A proline set in a helix marked the site on this target, a cysteine-rich secretory family protein from Anseongella ginsenosidimutans, and aromatic side chains of the starting nanobody gathered around it. All structures and outcomes described here were computed, not measured.

Target sequence: MEQQVVQLVNKYRRSKGLSPLRTDPAMQQEAERHSLNMARGRIPLSHNGFEGRIRNVREKTGVKGRSGENVAEGYKTAREVVDAWIRSPGHRKHMLGAFDLTGVGIVRSRNGNLYFTQLFIAVKYNSK

Starting nanobody: EVQLVESGGGLVQAGGSLRLSCVASGITSLSPRMAWYRQPPGNERDWVATILDDRTGYADSVKGRFTVSRDNAKNTLYLQMNSLEPEDTATYYCWDSTYNIWGQGTLVTVSS

Predicted starting complex, target first:
């Protein structure tokens, strides 16, 4: 399902003339950790801890560019969550952002609910 | 087809050293960003070290003991591992950012 989300996001990006995002294992692990924390009820559905997740991604990847994050819960398929993000201007902005790398984490809660996190980062950072 | 092949793993006593190699084939030059990960028995893959052009970064657990480097003429990424500890026991994987591919891994076992 995680790769299906990336494939659908990249299909949408291609339809807008944008280059595809490439997956990164460090970003996937951080996205999975955040989805796990939400699925376990340790934090609400939110961007709480985003700065820490991006700091970890930057350390592990060596990349310092702009970053973004999309979250969701309760969708059953990759198609459903991606369609919902497309309909949301704030989430759509990240999907079409000037990013290069991504990672998706999807975790099922004990109640069977799915929690979704997608991280985005640009390889090129803002000029010094 | 781009492939990565790790080698240099084996059994070593605590305090010992090993050098791992990751040879990339099917390319003319190494990708600017490559990394080492390791998977301890029964655990998920953990980040170990990254090289991006001339910059390097390391997990806290290996800083000062491990060094990532590369030889572009040989299309080879290296991991020099010094002062090995039993907790370093894992299968070590090379990862390439451009192609998003992994090698098959090389097993490192550190005995006390």

Residues were numbered sequentially along each chain, without an antibody numbering scheme. The target's Pro25 lay against the binder's Tyr37, Trp95 and Trp102, and the neighboring Asp24 formed a salt bridge with the binder's Arg33. Nearby, a target helix ended in Glu59, Lys60 and Thr61 and turned into a loop at Gly62. The binder's Trp47, Thr50 and Arg55 hydrogen-bonded to the backbone of this stretch. Every swap below was made in the binder.

## Mutant 1: R55K and S97T

With R55K and S97T, the mutant ranked far lower than the start, and no reliable pose emerged. Arg55 in CDR2 had hydrogen-bonded to the backbone of the target's Gly62, while Ser97 in CDR3 had only grazed the target's Arg22. Lysine keeps arginine's charge but offers fewer hydrogen-bond donors, although either swap could have been responsible.

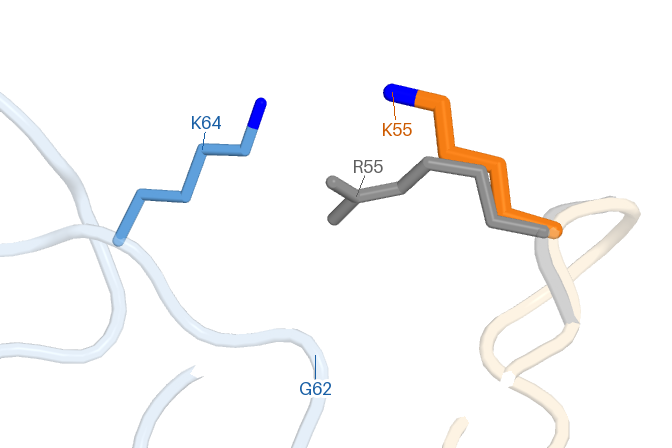
R55K laid onto the earlier pose near the target's Gly62 and Lys64, with the old side chain gray, the new one orange and target residues blue. Throughout, dashed lines are the polar contacts of just the one model drawn; the text counts only contacts that most of the models share.

## Mutant 2: P32I and R55Y

P32I with R55Y came out ahead in the prediction and became the best design so far. In CDR1, Ile32 packed on the target's Tyr125, where proline had made no steady contact. Tyr55 lay against the target's Gly62 and hydrogen-bonded to the Glu59 backbone, and the positive charge near the target's Lys64 was gone. The binder's Thr50 also gained packing on Thr61, and its Lys63 a salt bridge with Glu59. Added packing and reduced repulsion may both have helped.

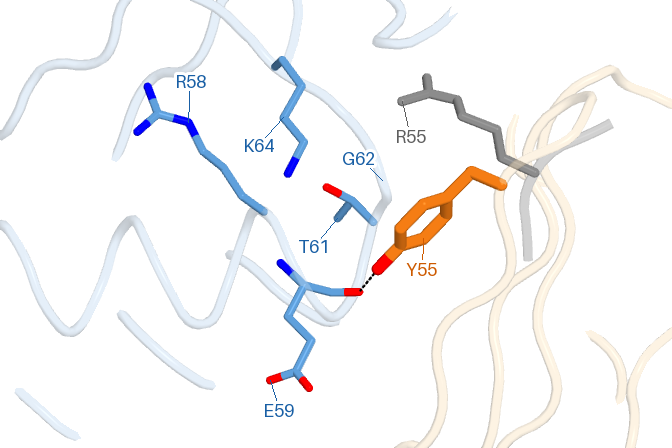
R55Y beside the target's Glu59, Gly62 and Lys64.

## Mutant 3: R33S and D53E

Combining R33S and D53E made predicted binding much weaker, leaving the placement uncertain. Arg33 had paired with the target's Asp24 and rested on Thr61, whereas Asp53 had no steady partner. Serine is probably too short to span those target residues.

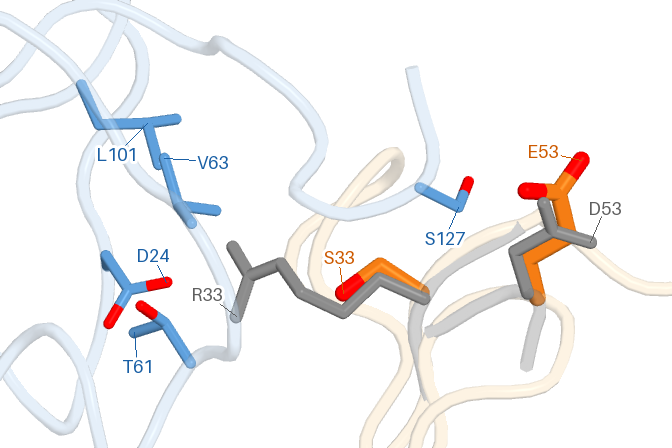
R33S and D53E laid onto the earlier pose, with the target's Asp24, Thr61 and Ser127.

## Mutant 4: D53N and Y55G

The D53N and Y55G mutant fell far behind in the prediction. Position 53 stayed out of steady contact, and glycine gave up the tyrosine's hold on the target's Glu59 and Gly62. The binder's Thr50 and Leu52 lost packing too, and its Tyr37 lost a hydrogen bond to the Ala26 backbone, suggesting wider loosening.

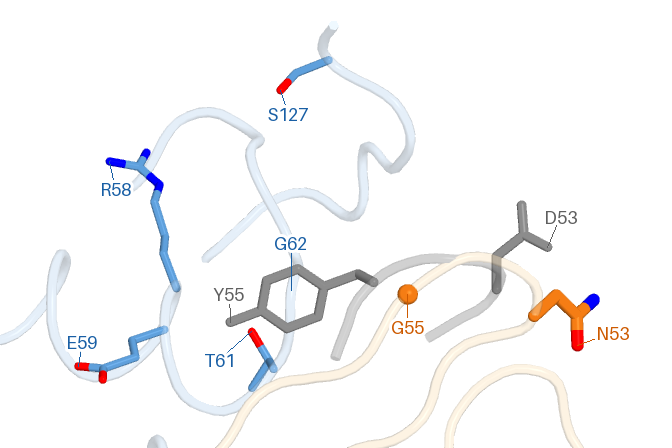
Y55G and D53N near the target's Glu59, Gly62 and Ser127.

## Mutant 5: D53G and Y55D

D53G together with Y55D ranked lower. Neither new residue engaged the target steadily, and the binder's Thr50 packing on Thr61 and Lys63 salt bridge with Glu59 both disappeared. A short, acidic side chain seemed a poor match for backbone carbonyls beside a glutamate.

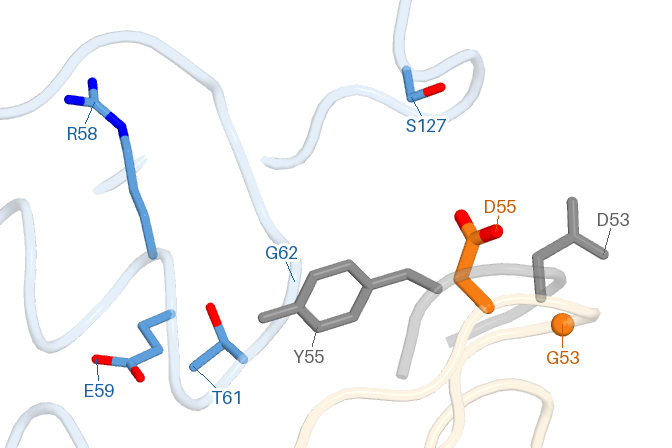
Y55D and D53G near the target's Glu59, Thr61 and Ser127.

## Mutant 6: L52S and G57Y

After L52S and G57Y, the design ranked far lower and could not be placed with confidence. Leu52 had packed on the target's Gly62 and Tyr125, and Gly57 had brushed Glu59. Serine removed nonpolar surface, while tyrosine may have crowded the target's helix.

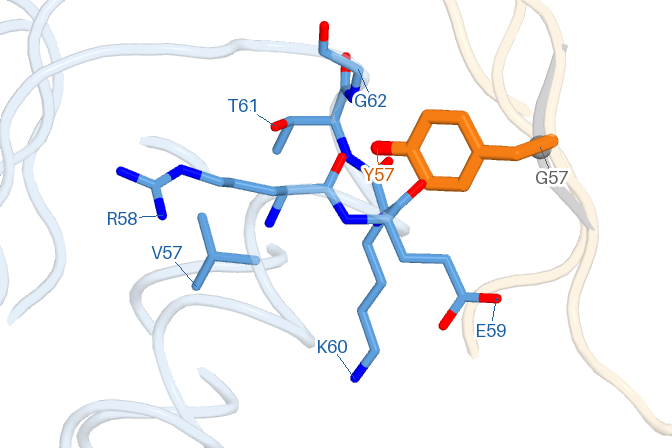
G57Y laid onto the earlier pose beside the target's Arg58, Glu59 and Lys60.

## Mutant 7: Y55G and G57S

Predicted binding was much weaker with Y55G and G57S. Ser57 made a hydrogen bond to the backbone of the target's Glu59, but Gly55 had no steady contact and the binder's Thr50 no longer packed on Thr61. A backbone bond from another position apparently could not replace the tyrosine.

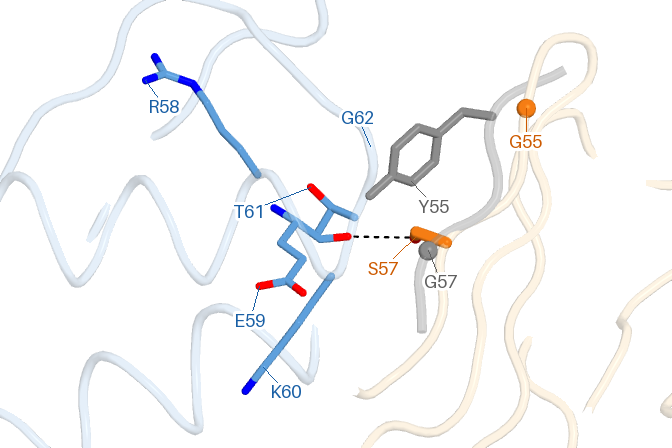
Y55G and G57S beside the target's Glu59, Thr61 and Gly62.

## Mutant 8: R33H and G57D

R33H and G57D came out far behind in the prediction, without a dependable pose. Histidine is shorter than arginine and mostly neutral, so it may have lost the link to the target's Asp24. Asp57 would also have brought negative charge toward the target's Glu59.

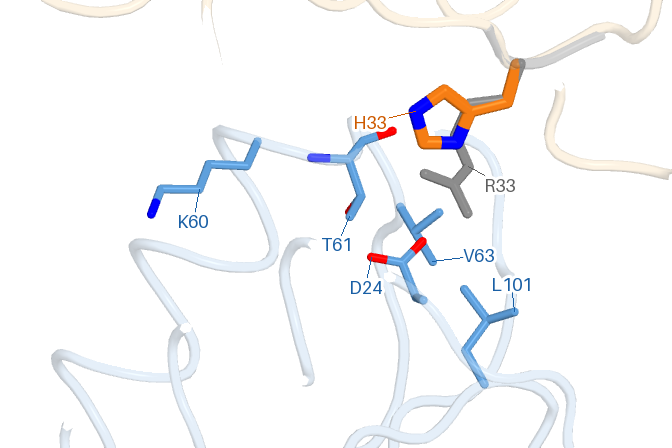
R33H laid onto the earlier pose near the target's Asp24 and Thr61.

## Mutant 9: I32M and Y55N

The mutant carrying I32M and Y55N ranked lower. Met32 preserved the packing on the target's Tyr125, but Asn55 found no steady partner, and the binder's Thr50 lost its packing on Thr61. This pointed to position 55, where asparagine probably lacked the reach and surface of tyrosine.

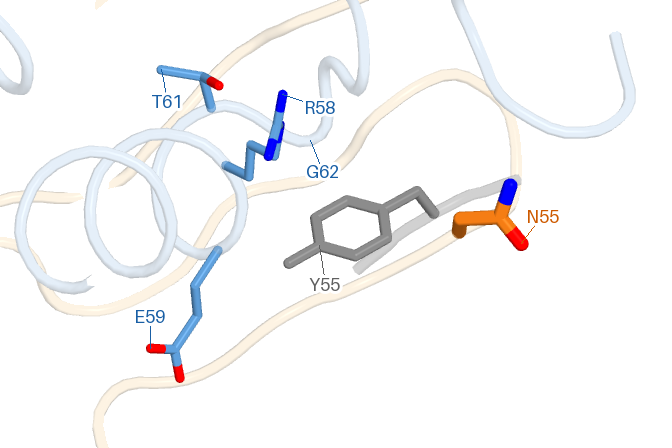
Y55N near the target's Glu59, Thr61 and Gly62.

## Mutant 10: Y55K and N100L

Y55K paired with N100L left predicted binding much weaker and the pose unresolved. Asn100 in CDR3 had only skimmed the target's Thr23 and Pro25, so the more visible sacrifice was Tyr55 with its contacts to Glu59 and Gly62. Lysine may also have restored the repulsion from the target's Lys64.

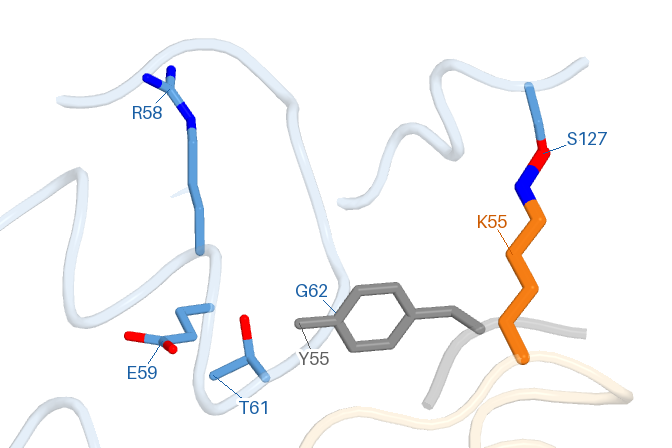
Y55K near the target's Glu59, Thr61 and Gly62.

## Mutant 11: R33Y and L52T

With R33Y and L52T, the mutant ranked higher and became the best design so far. Tyr33 exchanged the salt bridge with the target's Asp24 for a hydrogen bond, packing on both Asp24 and Thr61. Thr52 touched Thr61 and Gly62 only lightly, giving up leucine's packing, while the binder's Tyr55 gained packing on Glu59. The aspartate evidently did not require a charged partner, though the credit could not be divided between the swaps.

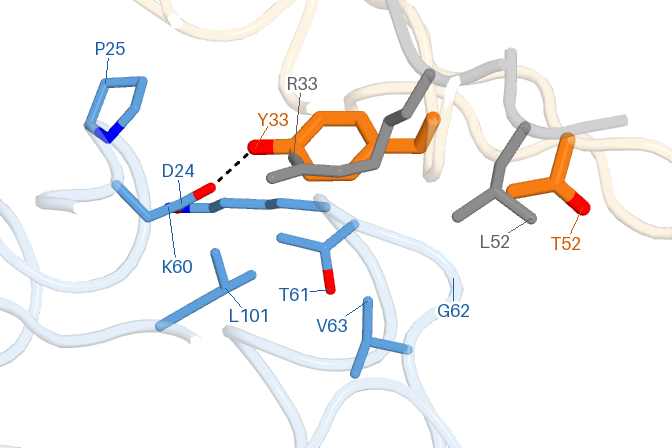
R33Y and L52T among the target's Asp24, Thr61 and Gly62.

## Mutant 12: S29G and N100Q

S29G and N100Q strengthened predicted binding, and both were carried forward in the best design so far. Position 29 made no steady contact before or after. Where asparagine had just grazed the target's Thr23, Gln100 hydrogen-bonded to its backbone and packed on Arg22. The backbone of the binder's Thr98 also gained a bond to Arg22. Glutamine's extra length was a plausible cause, although the glycine might have affected CDR1 indirectly.

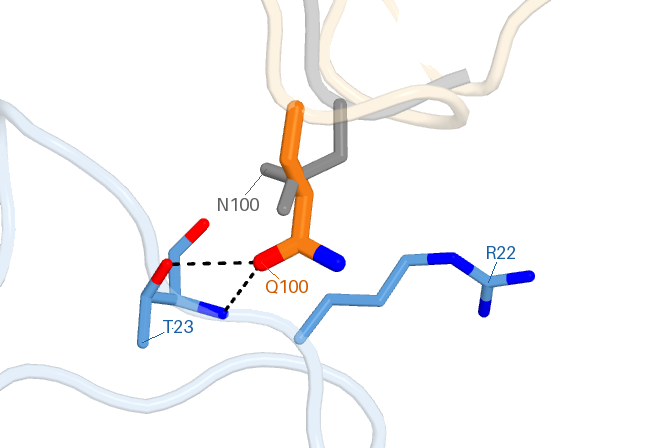
N100Q beside the target's Arg22 and Thr23.

## Mutant 13: T50Q and S97K

T50Q with S97K ranked far lower, and the prediction settled on no clear pose. Thr50 had hydrogen-bonded to the backbone of the target's Lys60 and packed on Lys60 and Thr61, a close fit that glutamine may have disrupted. Lys97 would have added bulk and positive charge near the target's Arg22.

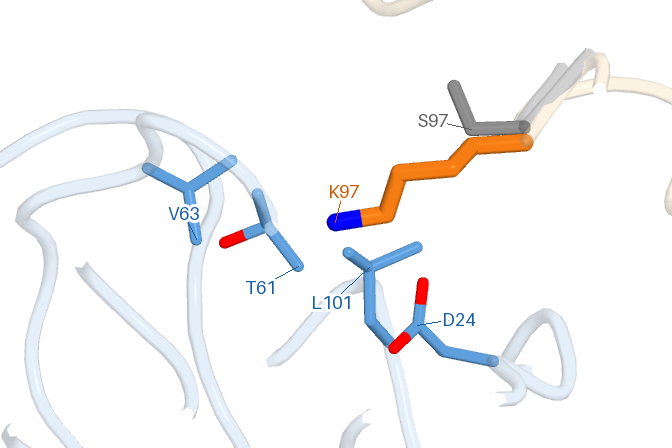
S97K laid onto the earlier pose near the target's Asp24, Val63 and Leu101.

## Mutant 14: T50A and S97I

Swapping in T50A and S97I put the design far behind in the prediction. Ala50, lacking a hydroxyl, lost the bond to the target's Lys60 and kept only faint contact. Ile97 packed on the target's Leu101, while the binder's Tyr33 left Asp24 for Val63 and Val123. The new nonpolar contacts apparently did not repay the lost hydrogen bonds.

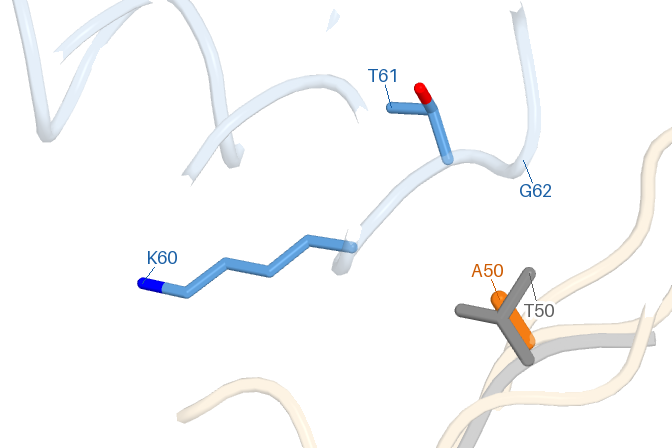
T50A beside the target's Lys60, Thr61 and Gly62.

## Mutant 15: Y33E and T98F

For Y33E and T98F, predicted binding was much weaker, with no trustworthy pose. Glutamate would have faced the target's Asp24 with a like charge, in place of tyrosine's hydrogen bond and packing. Thr98 had bonded to the target's Arg22 through its backbone, so any harm from phenylalanine was harder to explain.

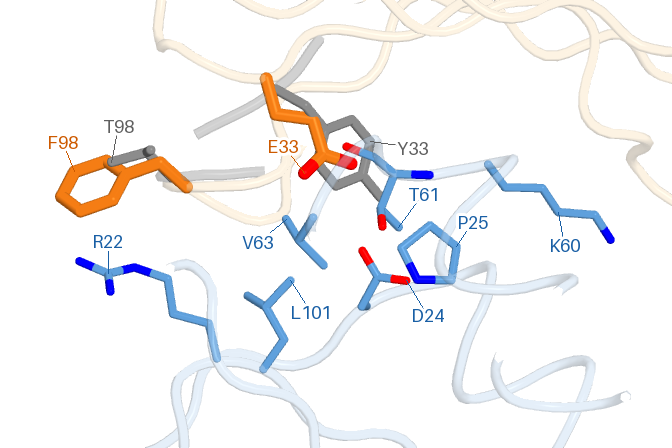
Y33E and T98F laid onto the earlier pose near the target's Arg22, Asp24 and Thr61.

## Mutant 16: Y33E and Y55F

Y33E combined with Y55F ranked far lower. The nanobody adopted a different pose, with Glu33 hydrogen-bonded to the target's Thr23 and Phe55 against Pro20 and Arg22. Repulsion from Asp24 and the missing tyrosine hydroxyls may together have disfavored the earlier arrangement.

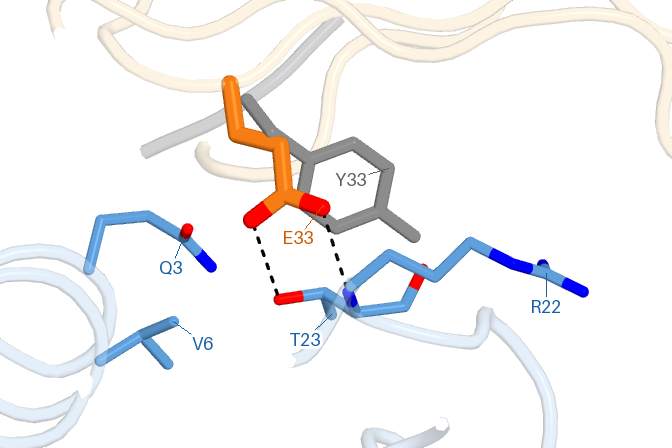
Y33E near the target's Arg22 and Thr23, with the old binder laid onto the new pose.

## Mutant 17: Y33P and Y55L

The prediction placed Y33P with Y55L far behind, in a shifted pose. Pro33 packed on the target's Thr61 and Tyr125 but offered Asp24 no hydrogen bond, and Leu55 lacked any steady contact. Although the binder's Ile32 gained a backbone bond to Tyr125, nonpolar side chains seemed unable to stand in for the two tyrosines.

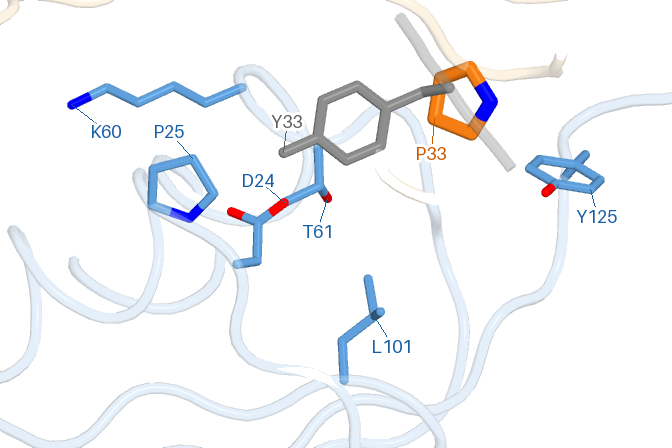
Y33P near the target's Asp24, Thr61 and Tyr125.

## Mutant 18: T52L and W95G

With T52L and W95G, predicted binding was much weaker and the pose indeterminate. Thr52 had made only light contact, and leucine had been accommodated there in earlier designs. Suspicion therefore fell on the loss of Trp95, whose broad ring had covered the target's Pro25.

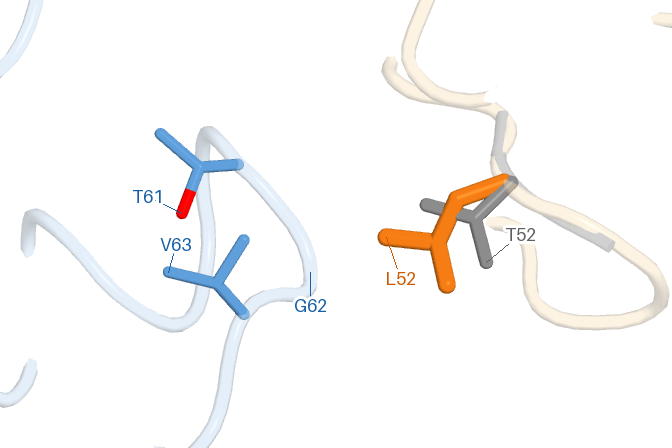
T52L laid onto the earlier pose beside the target's Thr61, Gly62 and Val63.

## Mutant 19: Y33R and Y55F

Y33R and Y55F together ranked far lower. Arg33 restored the salt bridge with the target's Asp24, and Phe55 packed on Thr61 and Gly62 but could not hydrogen-bond to Glu59. The binder's Ile32 lost its packing on Val123, and its Thr98 the bond to Arg22. The hydroxyl at position 55 may have mattered, but the swaps were not tested separately.

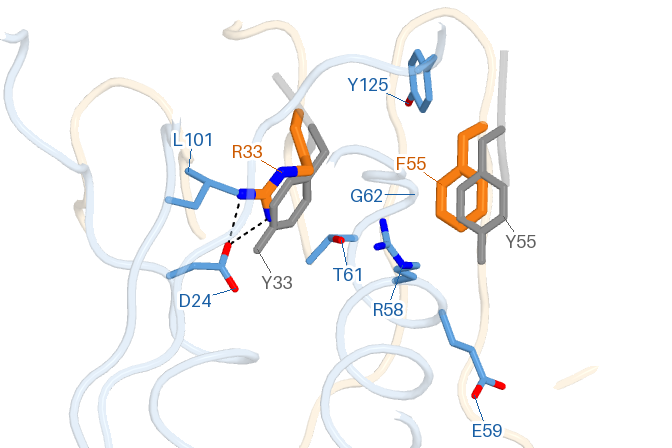
Y33R and Y55F near the target's Asp24, Glu59, Thr61 and Gly62.

## The final design

Mutant 12 was the best overall. Carrying S29G, P32I, R33Y, L52T, R55Y and N100Q, it ranked far higher than the start and had a confidently predicted interface.

Final sequence: EVQLVESGGGLVQAGGSLRLSCVASGITGLSIYMAWYRQPPGNERDWVATITDDYTGYADSVKGRFTVSRDNAKNTLYLQMNSLEPEDTATYYCWDSTYQIWGQGTLVTVSS

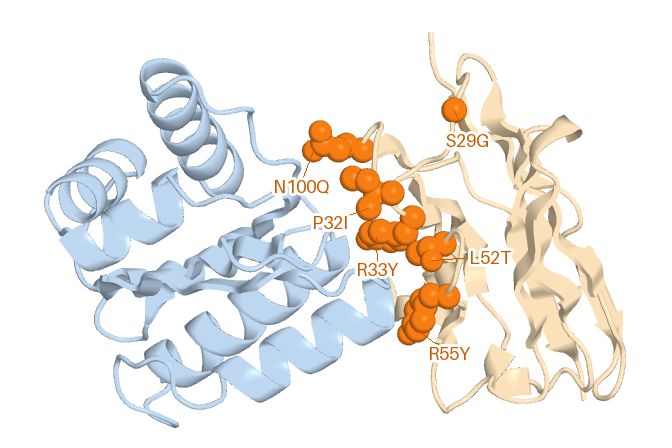
The whole final complex, with the target pale blue, the binder pale orange and side chains that differ from the start as orange spheres.

The predictions favored aromatic cover for the target's Pro25, supplied by the binder's Tyr37, Trp95 and Trp102. They also favored side chains that could both pack and donate a hydrogen bond: Tyr33 across the target's Asp24 and Thr61, Thr50 and Trp47 at Lys60, Tyr55 over Glu59 and Gly62, and Gln100 along Arg22 and Thr23. Most of these bonds went to the target's backbone. A nonpolar residue at binder position 32 added packing, on Val123 in the final design.

Because swaps came in pairs, the cautions were inferences. The predictions disfavored short or acidic residues at binder position 33, every replacement tried for Tyr55 or Thr50, and removal of the Trp95 ring. Every mutant that enlarged Gly57 or Ser97 also ranked far lower, so these positions appeared best kept small.